# Fitting a minibinder to translation initiation factor 1A

The starting design is a helical minibinder of 78 residues. It rests its second and third helices, and the loop between them, against translation initiation factor 1A from Aeropyrum pernix. All structures and binding effects here are computed rather than measured, so they may be mistaken.

Target sequence: MARGRGRHERRGEMPLPSEDEGTMLCIVQRVVGAGFLEVLCTDGEVYMARIPGKMRRRVWMREGDVVLFLPWGTADKKGEVVYRYLRDEVRKLIDMNLLPEELVEEVAGAE

Starting binder sequence: HMTEKEQFEDLMKIVKQIEKLFKENLKDDEEGKRIFKEFKRFLLMIKKDPGMFTYEMKKMVLNDYKEMFEDLIKENQQ

In silico complex, binder last:
């Protein structure tokens, strides 16, 4: 029998960077280990990003992935990943002028 | 508010809780072993550079590891 659940699903409602929430877009440059990543962010800075345990058990991160990052607000350029974008979502971010395409190319070795 | 000694003792309490959860419940669990390896790597990281994280950040990360183990144990119990 069909599962016509009719409920609202959040398909297509990816989170966006928000100055009010302190989030920004970043690209994974390197997997550091112990649940940490080096990420290059839209402010041009490199941060150390922690992958929260609930996310780390469900989501695999690799170089070139685009993430939503929340700095912990300290001067030491650290914070945590709050979302990993899918390929089609990354395209949307570029189309919305939220993710500079040149930043993506920089991590990929400018190819 | 808290002294450095009190902060260290608080963090060590959480570390010992994590070690106990792992040893008693997850020694033979492959996901548990992987997470425990990463937890130990974090401990080494903060030992080598004690100023890398504030007390609050260390506590947040350790509590996250504790929660990961607690969740895994619950999943295994069905």
């Amino acid at each position: 029998m069909a599962r016509g659940r009719g409920r609202h699903e959040r398909r297509g409602e990816m989170p966006l960077p928000s100055e009010d929430e302190g989030t920004m877009l970043c690209i994974v440059q390197r997997v550091v280990g112990a649940g940490f990543l080096e990420v290059l962010c839209t402010d041009g800075e490199v941060y150390m990003a922690r992958i929260p345990g609930k996310m780390r058990r469900r989501v695999w991160m690799r170089e070139g992935d685009v993430v939503l990052f929340l700095p912990w607000g300290t001067a030491d350029k650290k914070g945590e990943v709050v979302y990993r974008y899918l390929r089609d979502e990354v395209r949307k971010l570029i189309d919305m002028n939220l993710l500079p395409e040149e930043l993506v190319e920089e991590v990929a070795g400018a190819e | 508010h808290m002294t450095e000694k009190e902060q260290f003792e608080d963090l060590m309490k959480i570390v010992k809780q994590i070690e106990k959860l792992f040893k008693e419940n997850l020694k033979d669990d492959e996901e548990g072993k992987r997470i425990f390896k990463e937890f130990k790597r974090f401990l080494l990281m903060i030992k080598k550079d004690p100023g890398m994280f504030t007390y609050e950040m260390k506590k947040m990360v350790l509590n996250d590891y504790k929660e990961m183990f607690e969740d895994l144990i619950k999943e295994n119990q069905q």

On binder helix 2, Arg41 lies against target Gly33 and Ala34, while Phe42 and Met45 join the loop's Phe53 around target Phe36. On helix 3, Met57 and Met60 meet target Trp72, Asp64 pairs with target Arg50, and Tyr65 reaches target Ala34 and Arg56. Both helices approach target Arg57, which is flanked by binder Glu31, Met68, Leu72 and Glu75.

Each step mutates the running best, initially this design, and is compared with it.

## Around target Arg57, Arg56 and Arg50

Q: In step 1, does I35D+Y65Q make the binder–target association less stable?

A: No, predicted stability is about the same, and the starting design stays. Binder Asp35 forms a salt bridge with target Arg57, which isoleucine only grazes. Gln65 gives up the tyrosine's hydrogen bonds to target Arg56 and the Ala34 backbone, while binder Glu38 and Met68 pick up contacts with target Arg56 and Arg57, respectively. Gains and losses may cancel.

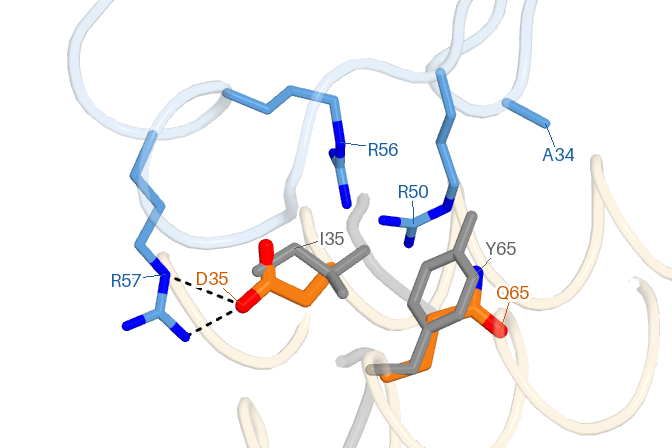
I35D+Y65Q near target Ala34, Arg50, Arg56 and Arg57, with old side chains gray, new ones orange and target residues blue. The close-ups each come from a single predicted structure, whose polar contacts are dashed; the text counts only contacts that most of the models share.

Q: Is E31K, in step 2, likely to be harmful to binding?

A: Yes, it is predicted to be harmful. Glu31 on binder helix 2 forms a salt bridge with target Arg57, and lysine reverses its charge. The variant cannot be placed reliably on the target, so repulsion between the two positive groups is an inference.

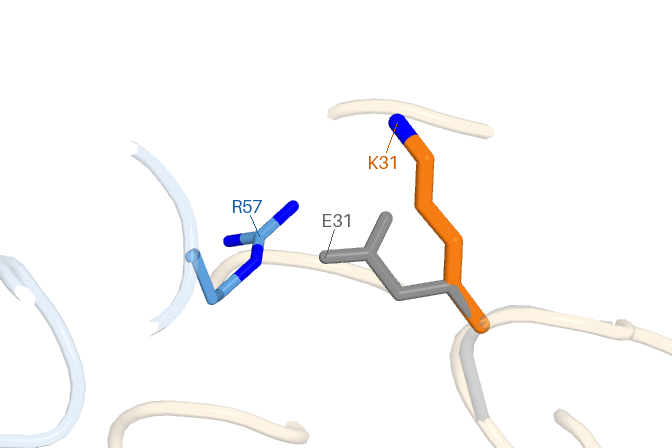
E31K laid onto the earlier design's pose, beside target Arg57.

Q: Is step 3, Y65W+E75Q, tolerated without loss of affinity?

A: Yes, predicted affinity is essentially unchanged, though the pair is not kept. Binder Trp65 still lies against target Arg56 but lacks the tyrosine's hydrogen bonds. Gln75 replaces a salt bridge to target Arg57 with a hydrogen bond. Both helix 3 positions seem to allow some latitude.

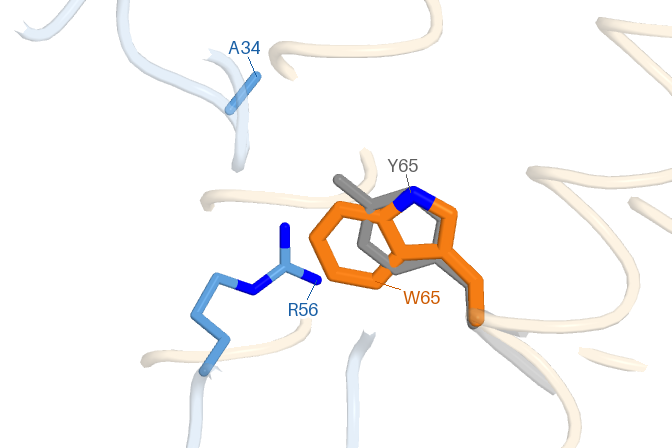
Y65W beside target Ala34 and Arg56.

Q: What consequence does D64L have for binding in step 4?

A: Binding is predicted to weaken. Binder Asp64 makes both a salt bridge with target Arg50 and a hydrogen bond to the backbone of target Gly53. Leucine's side chain can make neither, which probably explains the loss, although the variant has no dependable pose to inspect.

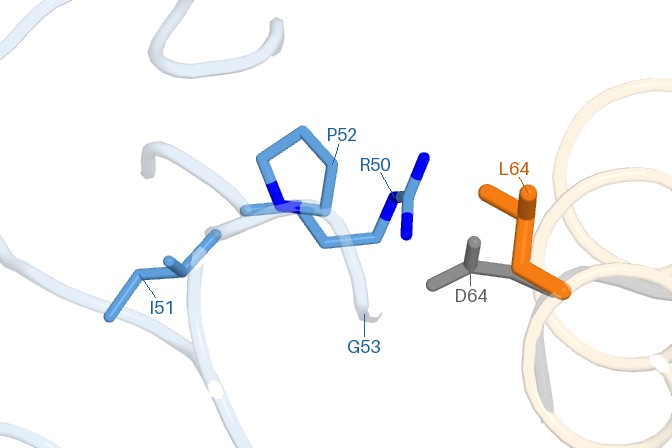
D64L laid onto the earlier design's pose, with target Arg50, Ile51, Pro52 and Gly53.

Q: In step 5, does R41S+E75Q make the association less stable?

A: No, computed stability is about the same, and the running best stands. Shortening binder Arg41 to serine removes its packing against target Gly33 and Ala34, and Gln75 now only brushes target Arg57. Neither original contact appears essential.

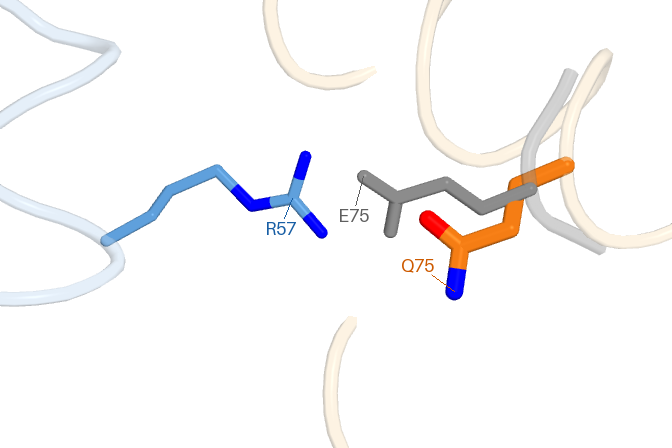
E75Q beside target Arg57.

Q: Is step 6, R34M+L72I, likely to harm binding?

A: No, it is predicted to help, and both mutations enter the running best. Position 34 on binder helix 2 makes no lasting target contact as either arginine or methionine. On helix 3, Ile72 rests against target Arg57, as leucine does. The contacts do not explain the gain, and neither mutation can take the credit alone.

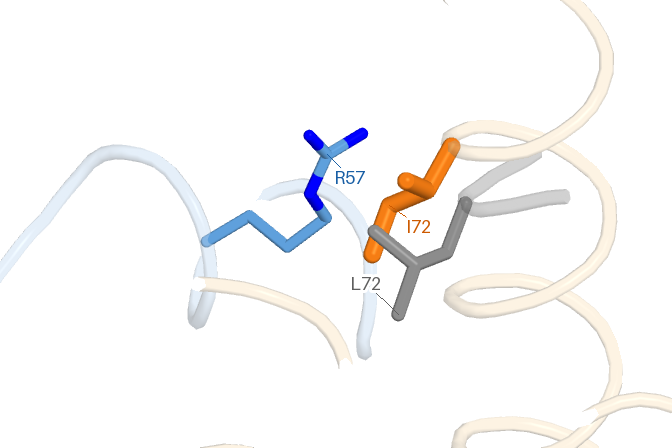
L72I beside target Arg57.

Q: Is E31D, in step 7, tolerated without loss of affinity?

A: No, predicted affinity falls. Binder Asp31 keeps the negative charge but loses the salt bridge to target Arg57 and finds no other steady partner. Aspartate is one methylene shorter than glutamate, so together with step 2 this suggests that the position needs both charge and reach.

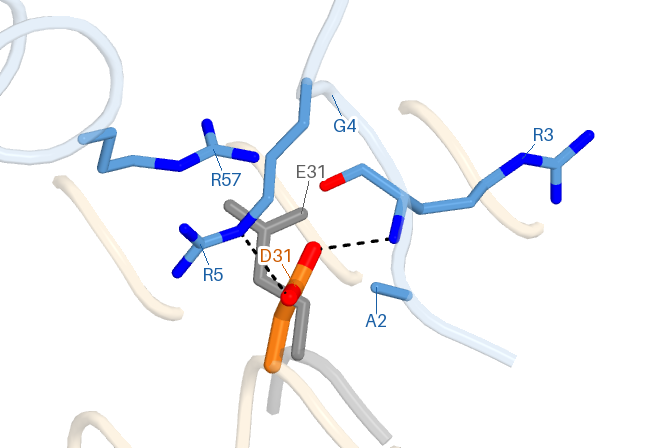
E31D with target Ala2, Arg3, Gly4, Arg5 and Arg57.

## The strand face around target Phe36 and Arg50

Q: What does F42W+D64L do to binding in step 8?

A: Predicted binding becomes much weaker. In the running best, binder Phe42 touches target Ala34, while Asp64 holds target Arg50 and Gly53. The pair adds bulk at one site and removes a carboxylate at the other. No trustworthy pose emerges, and this step cannot separate the two effects.

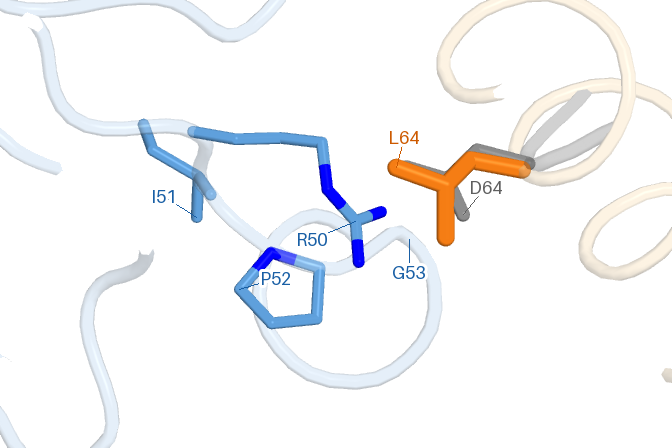
D64L from the double mutant, laid onto the earlier design's pose near target Arg50, Ile51, Pro52 and Gly53.

Q: In step 9, does D64L alone make the running best's association with the target less stable?

A: Yes, the modelled association becomes far less stable, again without a reliable pose. Leucine presumably leaves target Arg50 and the Gly53 backbone without their polar partner. Since D64L suffices for a large loss in this background, step 8 says little about tryptophan at binder position 42.

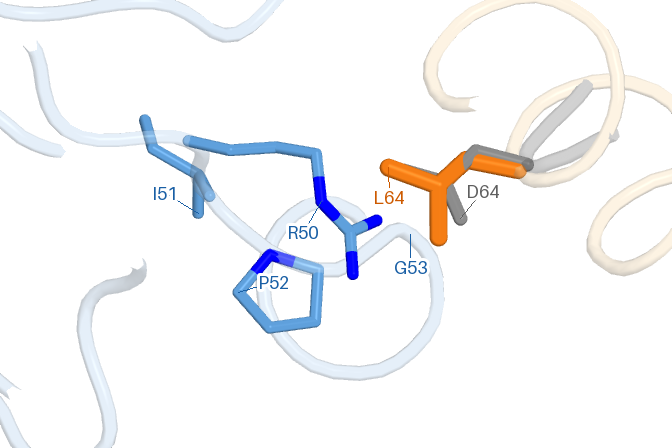
D64L alone, laid onto the earlier design's pose near target Arg50, Ile51, Pro52 and Gly53.

## The target's Trp72 loop and neighboring strands

Q: Is M57Q, in step 10, likely to be harmful to binding?

A: No, it is predicted to be highly beneficial, and it joins the running best. Going into this step, Met57 on binder helix 3 lies against target Phe36 and Lys78. Glutamine instead rests on target Trp72 and hydrogen-bonds to Asp76. It is similar in length to methionine, but its amide tip probably better suits a loop offering both an aromatic ring and a carboxylate.

Helix 2 gains contacts too. Binder Glu38 packs against target Ala34 and bonds to its backbone, and binder Phe42 meets target Phe36, so the benefit may extend beyond the mutated site.

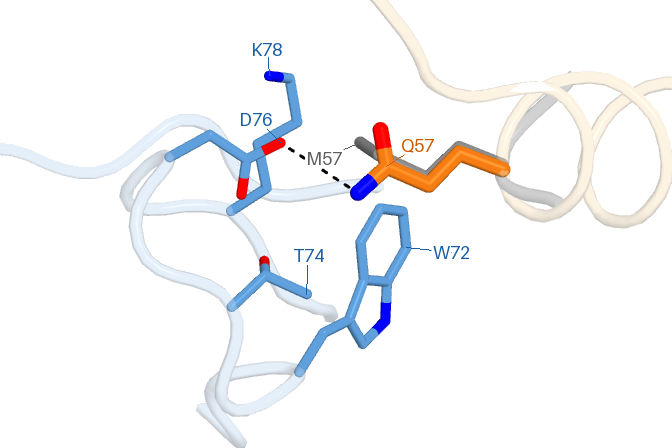
M57Q with the old binder laid onto the new pose, near target Trp72, Thr74, Asp76 and Lys78.

Q: Is step 11, M60Q+I72W, tolerated without loss of affinity?

A: No, affinity is expected to drop. Binder Met60 packs against target Arg50 and Trp72, whereas Gln60 only skims target Trp72 and Glu80. The binder's new tryptophan keeps contact with target Arg57, but binder Ile35 loses it. Binder Tyr65 also loses its hydrogen bond to target Arg56, which now pairs with binder Glu38. Thinner packing at position 60 or extra bulk at 72 could be responsible.

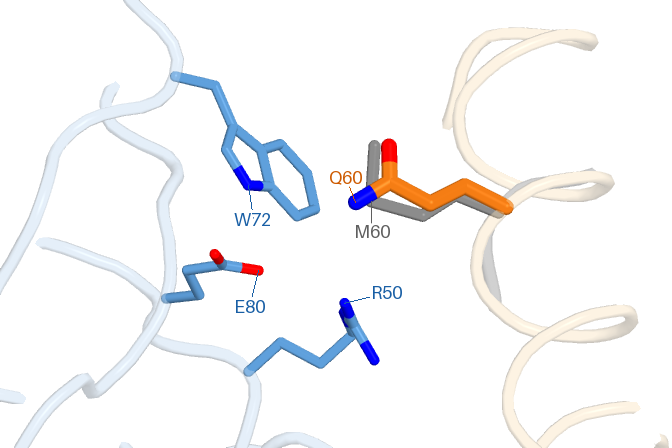
M60Q beside target Arg50, Trp72 and Glu80.

Q: What consequence does F53R+Y65V have for binding in step 12?

A: Binding is computed to be far weaker, and the variant's placement is uncertain. Phe53 in the binder's loop nestles against target Phe36, Met48 and Lys78, a largely greasy patch with a positive charge that should suit arginine poorly. Valine cannot reproduce binder Tyr65's hydrogen bonds to target Ala34 and Arg56. Earlier tolerance at position 65 casts suspicion on F53R, but short, branched valine, a poor helix former, may carry its own cost.

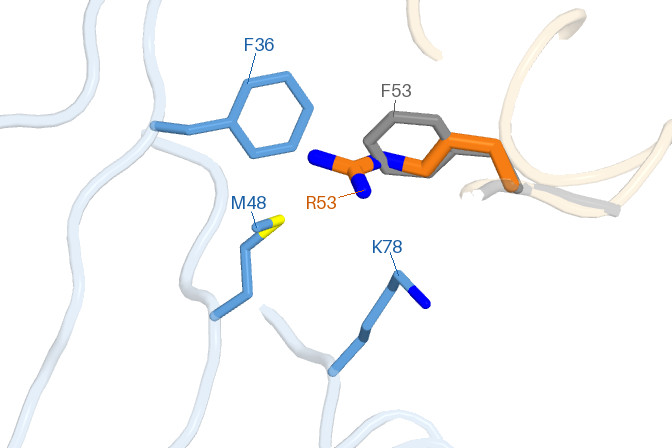
F53R laid onto the earlier design's pose, among target Phe36, Met48 and Lys78.

## Along the target helix from Gly53 to Arg57

Q: In step 13, does E38F+E67L make the association less stable?

A: Yes, predicted stability falls sharply. Binder Phe38 lies against target Arg56 but cannot keep the glutamate's hydrogen bond to the target Ala34 backbone. On helix 3, Leu67 gives up a salt bridge with target Lys54 and gains nothing steady in return. Removing two acids beside a basic helix is a plausible cause, though their shares are unknown.

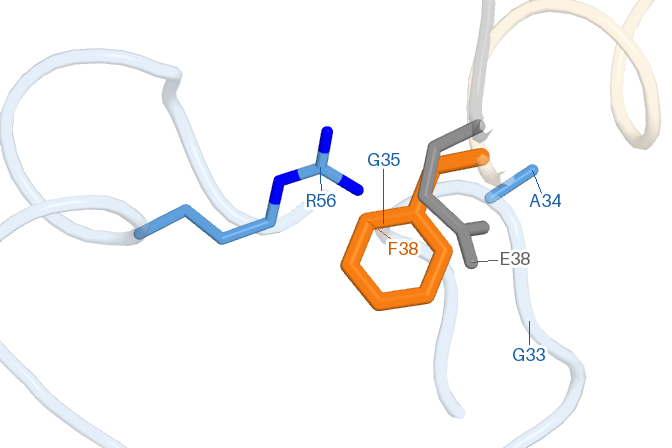
E38F with target Gly33, Ala34, Gly35 and Arg56.

Q: Is step 14, M68T, likely to harm binding?

A: No, the prediction is a benefit, and the mutation is carried forward. Met68 on binder helix 3 touches target Gly53 and Arg57, while the smaller threonine touches only Arg57. Binder Glu38 gains a salt bridge with target Arg56, and binder Glu31 and Val61 gain packing against target Arg57 and Arg50, respectively. In exchange, binder Glu38 and Tyr65 lose hydrogen bonds to target Ala34 and Arg56, and binder Met60 leaves target Arg50. The smaller side chain may let the helices settle more favorably.

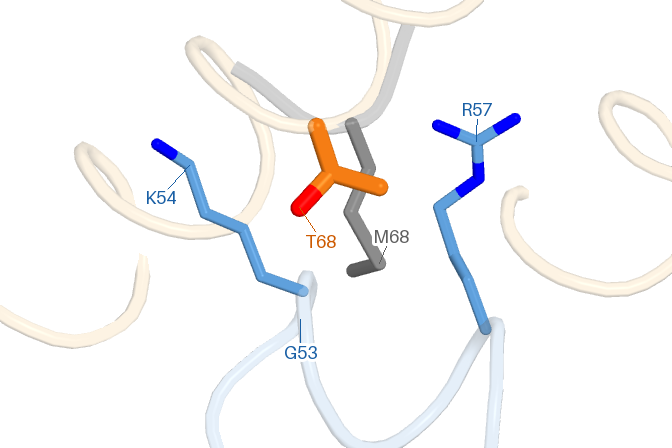
M68T beside target Gly53, Lys54 and Arg57.

Q: Is E38D, in step 15, tolerated without loss of affinity?

A: Yes, modelled affinity is about the same, and the running best keeps Glu38. Binder Asp38 preserves the salt bridge with target Arg56 and also packs against it and target Ala34. Unlike at binder position 31, the shorter acid still reaches its partner.

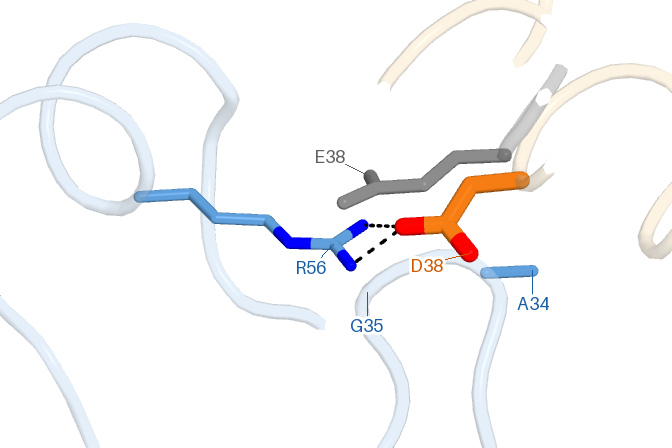
E38D beside target Ala34, Gly35 and Arg56.

Q: What does D64H do to binding in step 16?

A: Predicted binding becomes much weaker, with no convincing pose. Histidine can form hydrogen bonds, but it is bulkier than binder Asp64 and has no negative charge. Polarity alone apparently cannot satisfy the site formed by target Arg50 and the Gly53 backbone.

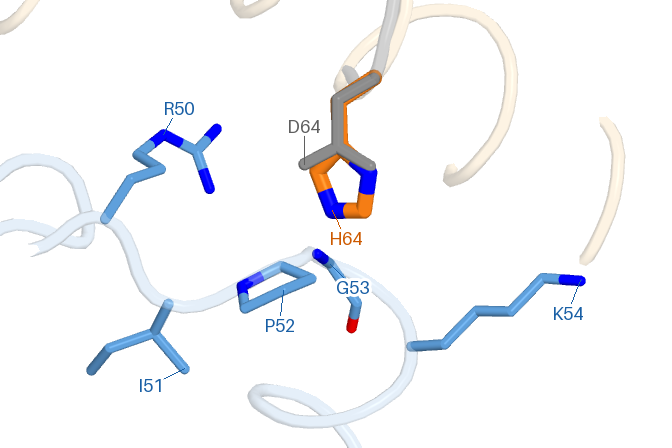
D64H laid onto the earlier design's pose, with target Arg50, Ile51, Pro52, Gly53 and Lys54.

## The interface as a whole

The best design overall comes from step 14 and carries R34M+M57Q+M68T+L72I. It is predicted to bind far better than the start, and its interface is modelled with confidence.

Final binder sequence: HMTEKEQFEDLMKIVKQIEKLFKENLKDDEEGKMIFKEFKRFLLMIKKDPGMFTYEQKKMVLNDYKETFEDIIKENQQ

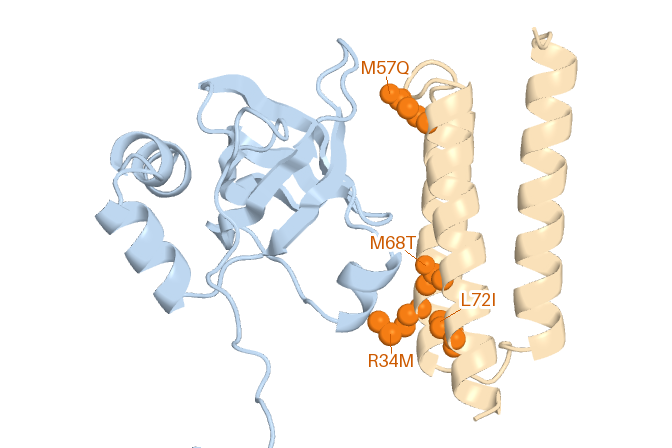
The final complex, with the target pale blue, the binder pale orange and the side chains changed by R34M+M57Q+M68T+L72I as orange spheres.

The predictions favor a binder that meets this target's basic residues with well-placed acids. Binder Asp64 is the clearest case, engaging target Arg50 and the Gly53 backbone where leucine and histidine both fare poorly. Binder position 31 favors glutamate's full reach toward target Arg57, while position 38 accepts either acid opposite target Arg56. Making binder positions 38 and 67 hydrophobic together is best avoided.

At the target's Trp72 and Asp76, the predictions strongly favor glutamine over methionine at binder position 57. Beside target Arg57, they prefer compact threonine to methionine at binder position 68. Keeping binder Phe53 on target Phe36 and Met48, Met60 on target Trp72, and a modest aliphatic residue at binder position 72 also looks prudent, though that evidence comes from paired mutations. Binder positions 41, 65 and 75 appear more forgiving, each giving up some of its original contacts in at least one pair with little predicted change.